The site on this bacterial ester cyclase posed a problem of mixed chemistry: nonpolar helical side chains lay among lysines and glutamates, beside a loop bearing both charges. A binder had to cover the greasy surface while accommodating its polar neighbours. All structures and outcomes here were computed, and none was measured.

Target sequence: MPEADNQAILIHFIEQIWNQGNFDDVESVVAPRYTIHRDPGDPWEGQTLDRETFKKRVLYSRTAFPDLRFIIEEVVAAAGKVAIGWYFTGTHRGDLPGVPASGQKINMPGLTIYYFNQGQISGHWQVIDRLGFLAQVGLLGNL

Starting binder, the first baseline: ESLDEFIEEIKETAREQVEKIYDDSDDDDKELPVPFKVKVEYDPETDSYIVTVTWVAVLADADDDDVDDLSVDNADDYDGAFVLRQVYEYPLNQ

This is the structural model for those sequences.
């Protein structure tokens, strides 16, 4: 029962906040402190964010990819966590650290483990196909 | 569409994103400052304008007295403001 509730909260979070840019429910689904435990290349890696900074992080990503879409492909909910395997699409229109806007349409898989505290998302552990992303935006040289 | 119309669509999309962040109530009269800076450069290699749109998002309460003076160039002086940038290509041979 708690695991099914957490899964439903996460699916809502992905669709409304990330895919739609609708922040109306941030205070209900995101914990007051949100820790990024691992996310190589993320400017906020290792930090604990308040909700204001969490919103900045989402806006930063949605500015880099204004048409971004996360598609959830796999879900495992257990032990106060929800892990998702996802597929991402977007057009790279904004700068990212070390990666100037390229105009390229990109796609990549990733895997995120979301932590829950009392029915709210309190952080994540994430890896993405960063090599594939860099290749698509032309930063791996003459491959 | 004209270059001016293209630029105004980019600005409107940015305003809508800011409104989604701050519109968590029924206060439809709230005006949010979204200052813009636009740079247009011609690229002869591609026969295109390269359009850079920079703007400031303020995630803090809009009651801050100092936001009337907010600009792209002074955004670092404001807590809760940050600068965002997008680059587009506008081809002339289409």
């Amino acid at each position: 029962m708690p695991e099914a509730d957490n899964q439903a909260i996460l699916i809502h979070f992905i669709e409304q906040i990330w895919n739609q840019g609708n922040f109306d429910d941030v205070e209900s689904v995101v914990a007051p402190r949100y820790t990024i435990h691992r996310d190589p290349g993320d400017p906020w890696e290792g930090q604990t964010l308040d909700r204001e900074t969490f919103k900045k992080r989402v806006l930063y990503s949605r500015t880099a990819f204004p048409d971004l879409r996360f598609i959830i492909e796999e879900v495992v909910a257990a032990a106060g966590k929800v892990a998702i395997g996802w597929y991402f699409t977007g057009t790279h229109r904004g700068d990212l650290p070390g990666v100037p806007a390229s105009g390229q349409k990109i796609n990549m898989p990733g895997l995120t483990i979301y932590y829950f505290n009392q029915g709210q998302i309190s952080g994540h552990w994430q890896v993405i196909d960063r090599l594939g992303f860099l290749a698509q935006v032309g930063l791996l040289g003459n491959l | 569409e004209s270059l001016d119309e293209f630029i105004e669509e980019i600005k409107e999309t940015a305003r809508e994103q800011v409104e989604k962040i701050y519109d968590d109530s029924d206060d439809d009269d709230k005006e949010l400052p979204v200052p813009f800076k636009v740079k247009v450069e011609y690229d002869p290699e591609t026969d295109s304008y390269i359009v850079t749109v920079t703007w400031v998002a303020v995630l803090a309460d809009a009651d801050d007295d100092d936001v009337d003076d907010l600009s792209v160039d002074n955004a670092d002086d404001y807590d809760g403001a940050f600068v965002l940038r997008q680059v587009y290509e506008y081809p002339l041979n289409q």

## Mutant 1: Gln17Ala, Leu59Ile, Ala60Leu

The binder's Gln17, in helix 1, lay against target Leu59. In strand 3, its own Leu59 touched target Glu52, Lys55 and Lys56, and its Ala60 backbone hydrogen-bonded to Glu52. Against the baseline, these swaps were predicted to make a poorer binder. No reliable pose emerged, and no single swap could be blamed.

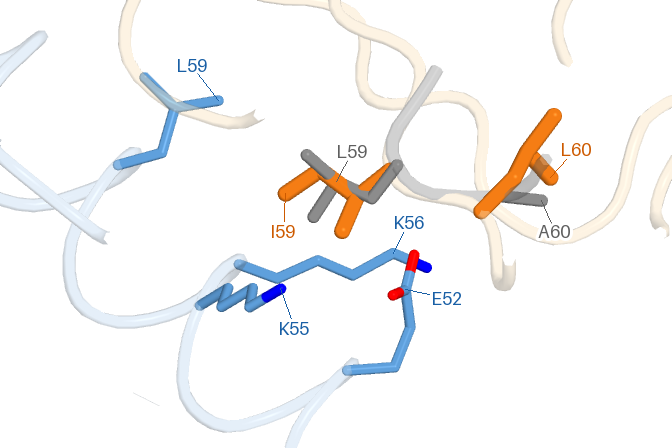
Leu59Ile and Ala60Leu overlaid on the earlier pose near target Glu52, Lys55, Lys56 and Leu59, with old side chains gray, new ones orange and target residues blue. These views use one predicted model apiece and draw its polar contacts as dashes; the discussion ignores those that don't recur across predictions.

## Mutant 2: Gln17Phe, Asp24Asn, Val87Gln

Besides Gln17, this mutant altered the binder's loop residue Asp24, near like-charged target Glu27, and strand 4's Val87, which touched target Ala101 and shared a backbone hydrogen bond with Arg93. Predicted affinity fell sharply. The pose was uncertain, and any benefit of removing the repulsion was hidden.

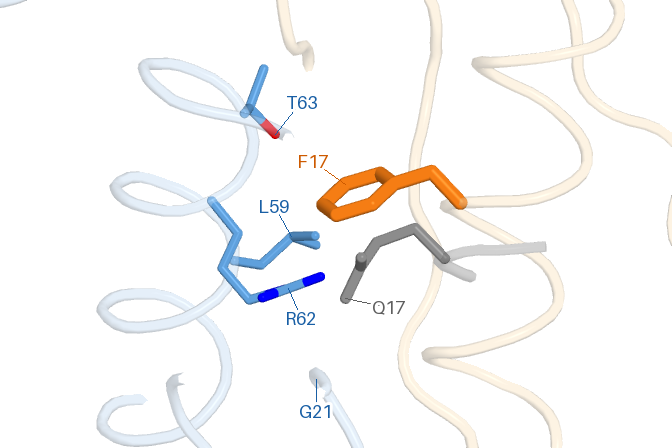
Gln17Phe with target Gly21, Leu59, Arg62 and Thr63.

## Mutant 3: Glu89Asp

Binder Glu89, in strand 4, had no lasting target contact. The shortened variant ranked higher for predicted binding and became the baseline. Asp89 had none either, so the contacts did not explain the gain.

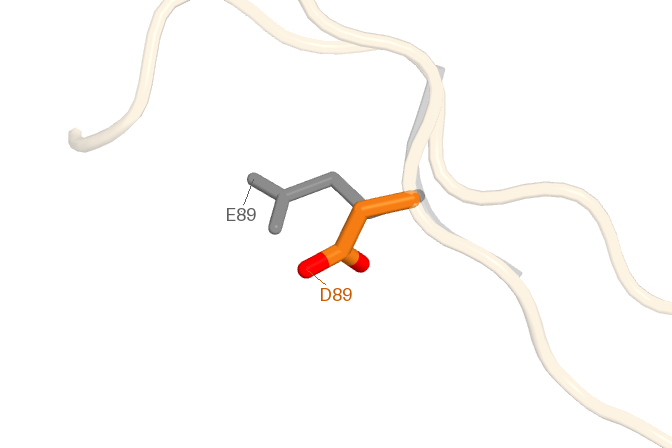
Glu89Asp, with no target residue near enough to draw.

## Mutant 4: Gln86Val

Binder Gln86, in strand 4, hydrogen-bonded to the backbone of target Thr63 and rested against Thr63 and Arg93. The swap was predicted to make a much poorer binder, and no dependable pose was found. Valine's side chain cannot hydrogen-bond, which may have mattered in this baseline.

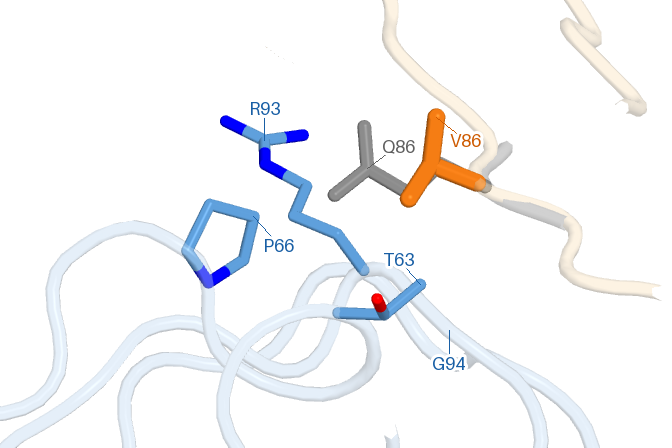
Gln86Val with target Thr63, Pro66, Arg93 and Gly94.

## Mutant 5: Arg85Lys

Binder Arg85, in strand 4, formed a salt bridge with target Asp95. Compared with the baseline, the lysine mutant lost predicted affinity. The bridge survived, leaving the loss unexplained.

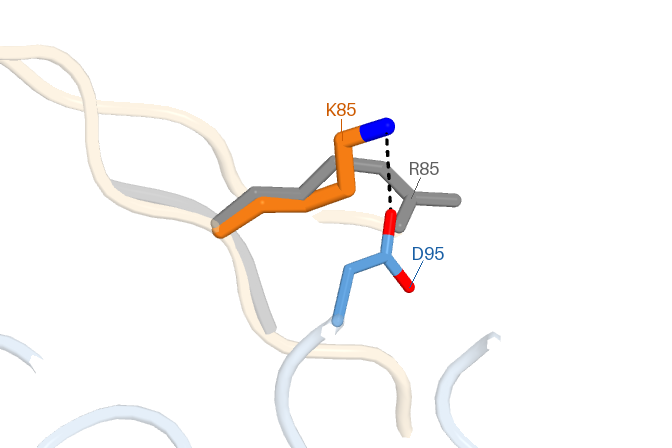
Arg85Lys with target Asp95.

## Mutant 6: Leu59Asn, Leu84Asn, Val87Glu

Binder Leu59 touched target Glu52 and Lys56, Leu84 in strand 4 covered target Leu59 and Thr63, and Val87 met Arg93 and Ala101. The variant ranked far lower for predicted binding and had no trustworthy pose. Polar groups are costly to bury, so replacing three nonpolar contacts together plausibly undermined the interface.

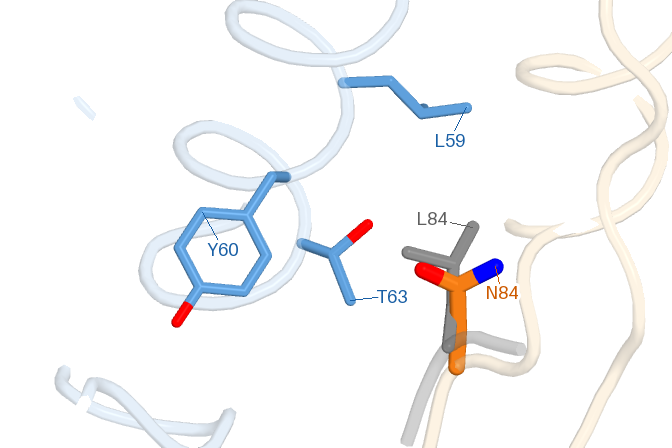
Leu84Asn overlaid on the earlier pose, with target Leu59, Tyr60 and Thr63.

## Mutant 7: Ile21Val, Trp55Ile

Binder Ile21, in helix 1, contacted target Phe23 and Leu59, while Trp55, in strand 3, leaned on Thr63. The pair was predicted to leave a far weaker binder. Its placement was unresolved; shrinking both residues may have removed too much packing, though their effects were not separated.

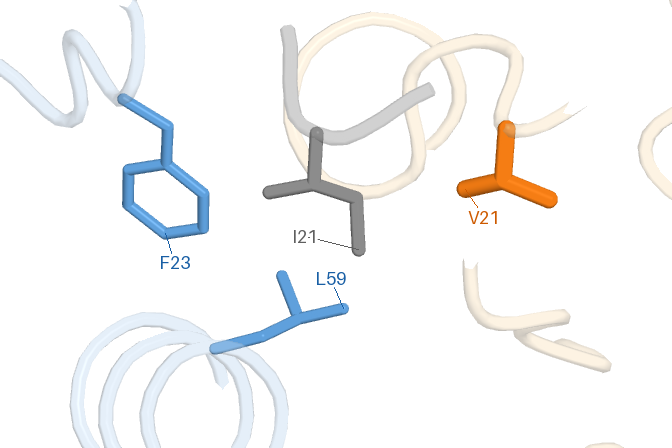
Ile21Val overlaid on the earlier pose, with target Phe23 and Leu59.

## Mutant 8: Gln86Met

The binder's Gln86, hydrogen-bonded to target Thr63 and touching Arg93, became methionine. Computed affinity dropped steeply, and no firm pose remained. Methionine has similar reach but no amide, suggesting that length alone was insufficient here.

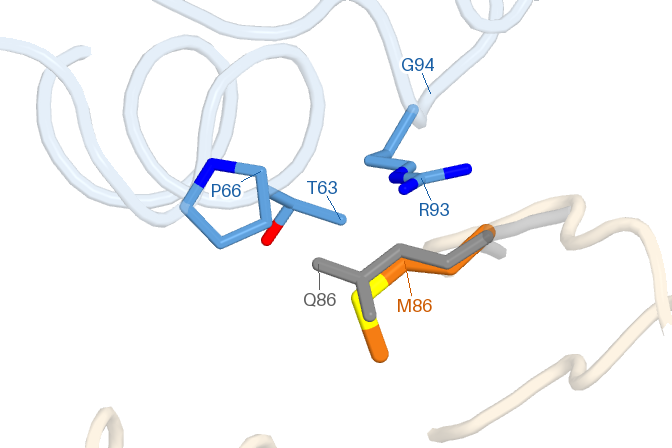
Gln86Met with target Thr63, Pro66, Arg93 and Gly94.

## Mutant 9: Val18Ala, Leu84Glu, Gln86Glu

Binder Val18, in helix 1, grazed target Leu59; Leu84 covered Leu59 and Thr63; and Gln86 bonded to Thr63. This mutant ranked far below the baseline for predicted binding, without a credible pose. Charge beside a leucine, or a carboxylate unable to donate to a backbone carbonyl, could have contributed.

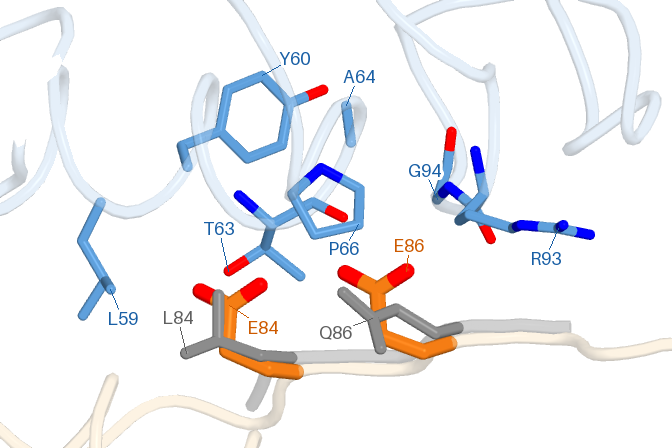
Gln86Glu and Leu84Glu overlaid on the earlier pose, with target Leu59, Tyr60, Thr63 and Arg93.

## Mutant 10: Lys20Arg, Ala57Val, Gln86Lys

Binder Lys20, in helix 1, brushed target Gln20 and Gly21; Ala57, in strand 3, skimmed target Leu59; and Gln86 met Thr63 and Arg93. The swaps were predicted to make a much poorer binder, whose pose was unclear. Lys86 might have repelled Arg93, but it was not tested alone.

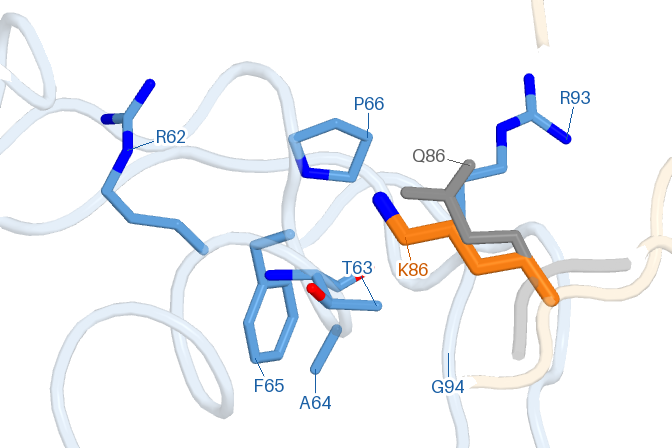
Gln86Lys overlaid on the earlier pose, with target Arg62, Thr63, Pro66 and Arg93.

## Mutant 11: Ile21Val, Pro33Lys, Tyr88Lys

Binder Ile21 touched target Phe23 and Leu59, Pro33 in strand 1 had no persistent contact, and Tyr88 in strand 4 lay along Arg93. The mutant gained predicted affinity, and all three swaps entered the baseline.

Val21 now nestled against target Lys55, Lys56 and Leu59, with a backbone hydrogen bond to Lys55. Binder Tyr22 gained contact with Glu52 and Lys56, hydrogen-bonding to the latter, while binder Leu59 lost Lys56. Lys33 made no steady contact, and Lys88 only grazed Arg93. Helix 1 may have seated better, although no swap could be credited individually and Val21 had also appeared in the much weaker prediction for mutant 7.

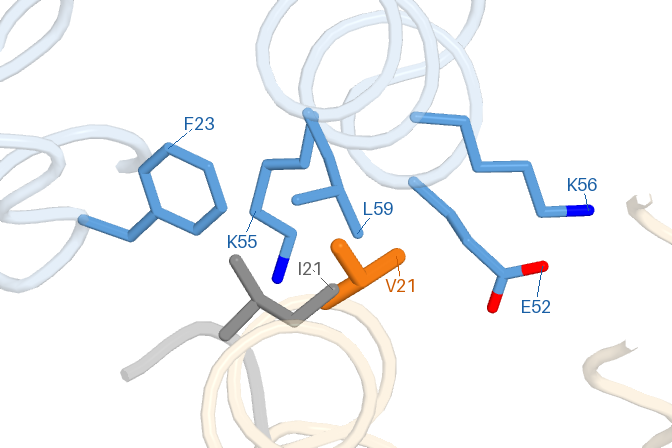
Ile21Val with target Phe23, Glu52, Lys55, Lys56 and Leu59.

## Mutant 12: Phe82Tyr

Binder Phe82, in strand 4, rested on target Lys56. The tyrosine variant ranked far lower for predicted binding and could not be placed reliably. The only addition was a hydroxyl, which perhaps lacked room or a partner to replace its water.

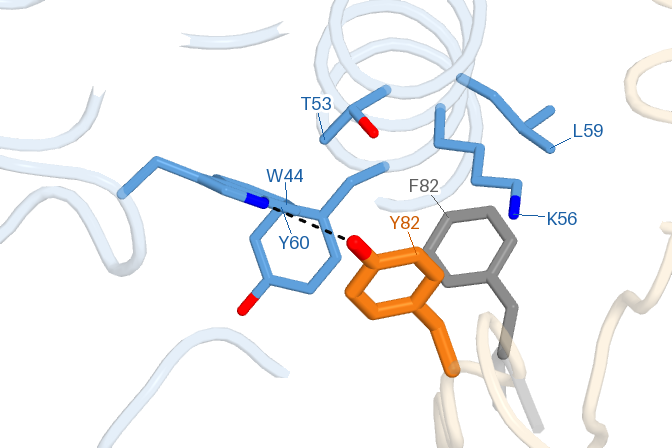
Phe82Tyr with target Trp44, Thr53, Lys56, Leu59 and Tyr60.

## Mutant 13: Arg85Lys, Lys88Tyr

Binder Arg85 touched and salt-bridged target Asp95, while Lys88 had slight contact with Arg93. These swaps were predicted to give a better binder, and both were carried forward.

Lys85 kept the bridge, and Tyr88 again lay against Arg93. Binder Val21 also picked up target Phe23, and Phe82 regained target Leu59. Since Arg85Lys alone had lowered predicted affinity earlier, the ring, well suited to an arginine neighbour, seemed the likelier contributor, but it was not isolated.

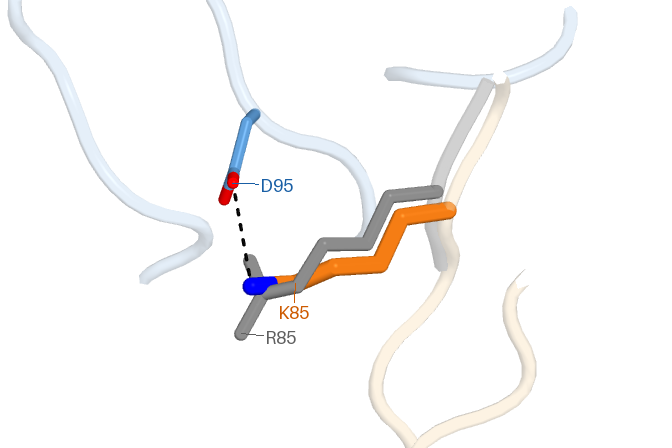
Arg85Lys with target Asp95.

## Mutant 14: Lys20Trp, Trp55Gln, Val87Asp

Binder Lys20 lightly touched target Gly21, Phe23 and Lys55, Trp55 contacted Thr63, and Val87 met Arg93 and Ala101. The mutant showed a large loss of predicted affinity and no convincing pose. Added bulk at position 20 or polarity at the other two could have been responsible.

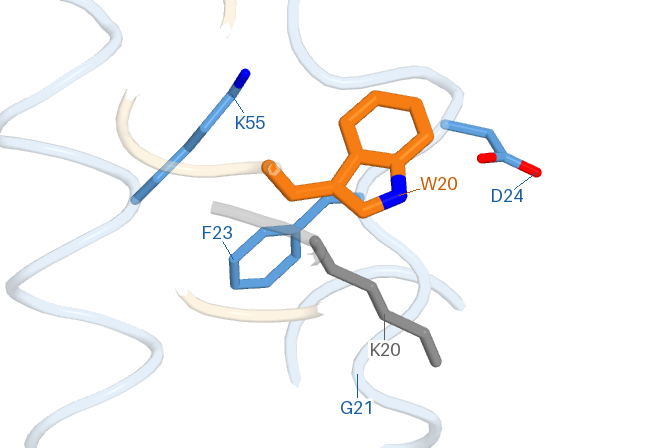
Lys20Trp with target Gly21, Phe23, Asp24 and Lys55.

## Mutant 15: Glu1Met, Gln17Asn, Gln86Val

The binder's terminal Glu1 had no steady contact, Gln17 touched target Leu59, and Gln86 touched and hydrogen-bonded to Thr63. The variant ranked about equally for predicted binding, and the baseline stayed.

Met1 remained uninvolved, Asn17 kept Leu59, and Val86 touched Thr63 without the hydrogen bond. Unlike in mutant 4, valine was tolerated. The bond's importance therefore seemed to depend on context, whether the revised baseline or the accompanying swaps.

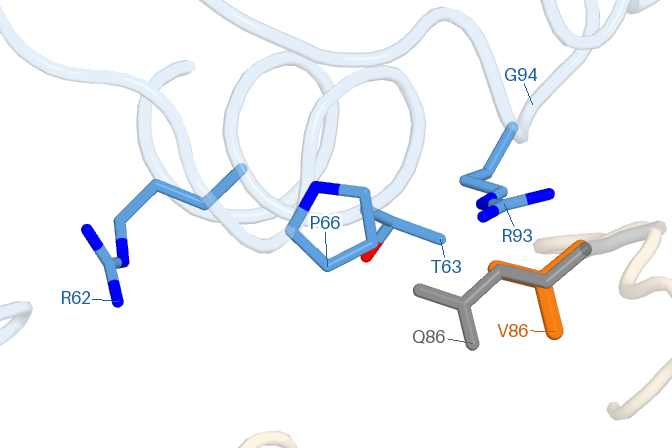
Gln86Val with target Arg62, Thr63, Pro66 and Arg93.

## Mutant 16: Trp55Gly

Binder Trp55 lay against target Thr63. Removing its side chain was predicted to leave a poorer binder. Gly55 made no lasting contact and binder Leu84 lost target Tyr60, though Gln17 gained a hydrogen bond to Arg62. Lost packing was the likely cost. The larger drops in mutants 7 and 14 may therefore have involved their other swaps.

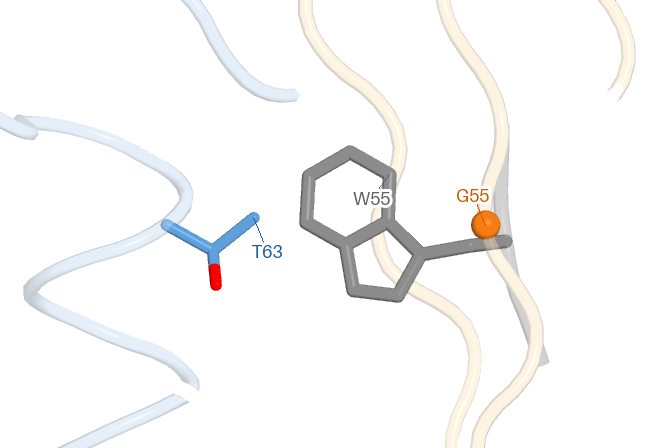
Trp55Gly with target Thr63.

## What the target asked of a binder

Mutant 13 was the best design, with a confidently modelled interface and far better predicted binding than the start. It carried Ile21Val, Pro33Lys, Arg85Lys and Glu89Asp.

Final sequence: ESLDEFIEEIKETAREQVEKVYDDSDDDDKELKVPFKVKVEYDPETDSYIVTVTWVAVLADADDDDVDDLSVDNADDYDGAFVLKQVYDYPLNQ

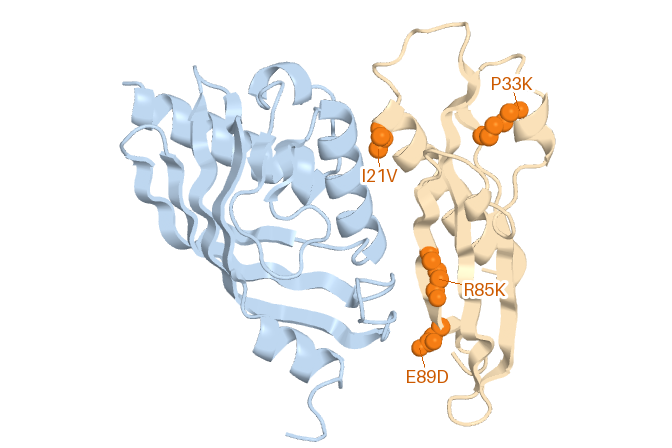
The final complex, with the target pale blue, the binder pale orange and side chains changed from the start as orange spheres.

The predictions favored nonpolar cover for the target's helical face around Leu59, Lys56 and Thr63, supplied by binder Val21, Phe82, Leu84 and Trp55, with Tyr22 against Glu52 and Lys56. Along the target's loop they favored a positive side chain at binder position 85 for Asp95, valine at 87 for Ala101 beside the backbone bond to Arg93, and probably tyrosine at 88. Glutamine was the safest choice at 86, although its bond to Thr63 was dispensable in one setting.

They disfavored a hydroxyl on Phe82 and removal of the Trp55 side chain. Polar or charged residues at 84 and 87 also looked worth avoiding, though these were only tested alongside other swaps.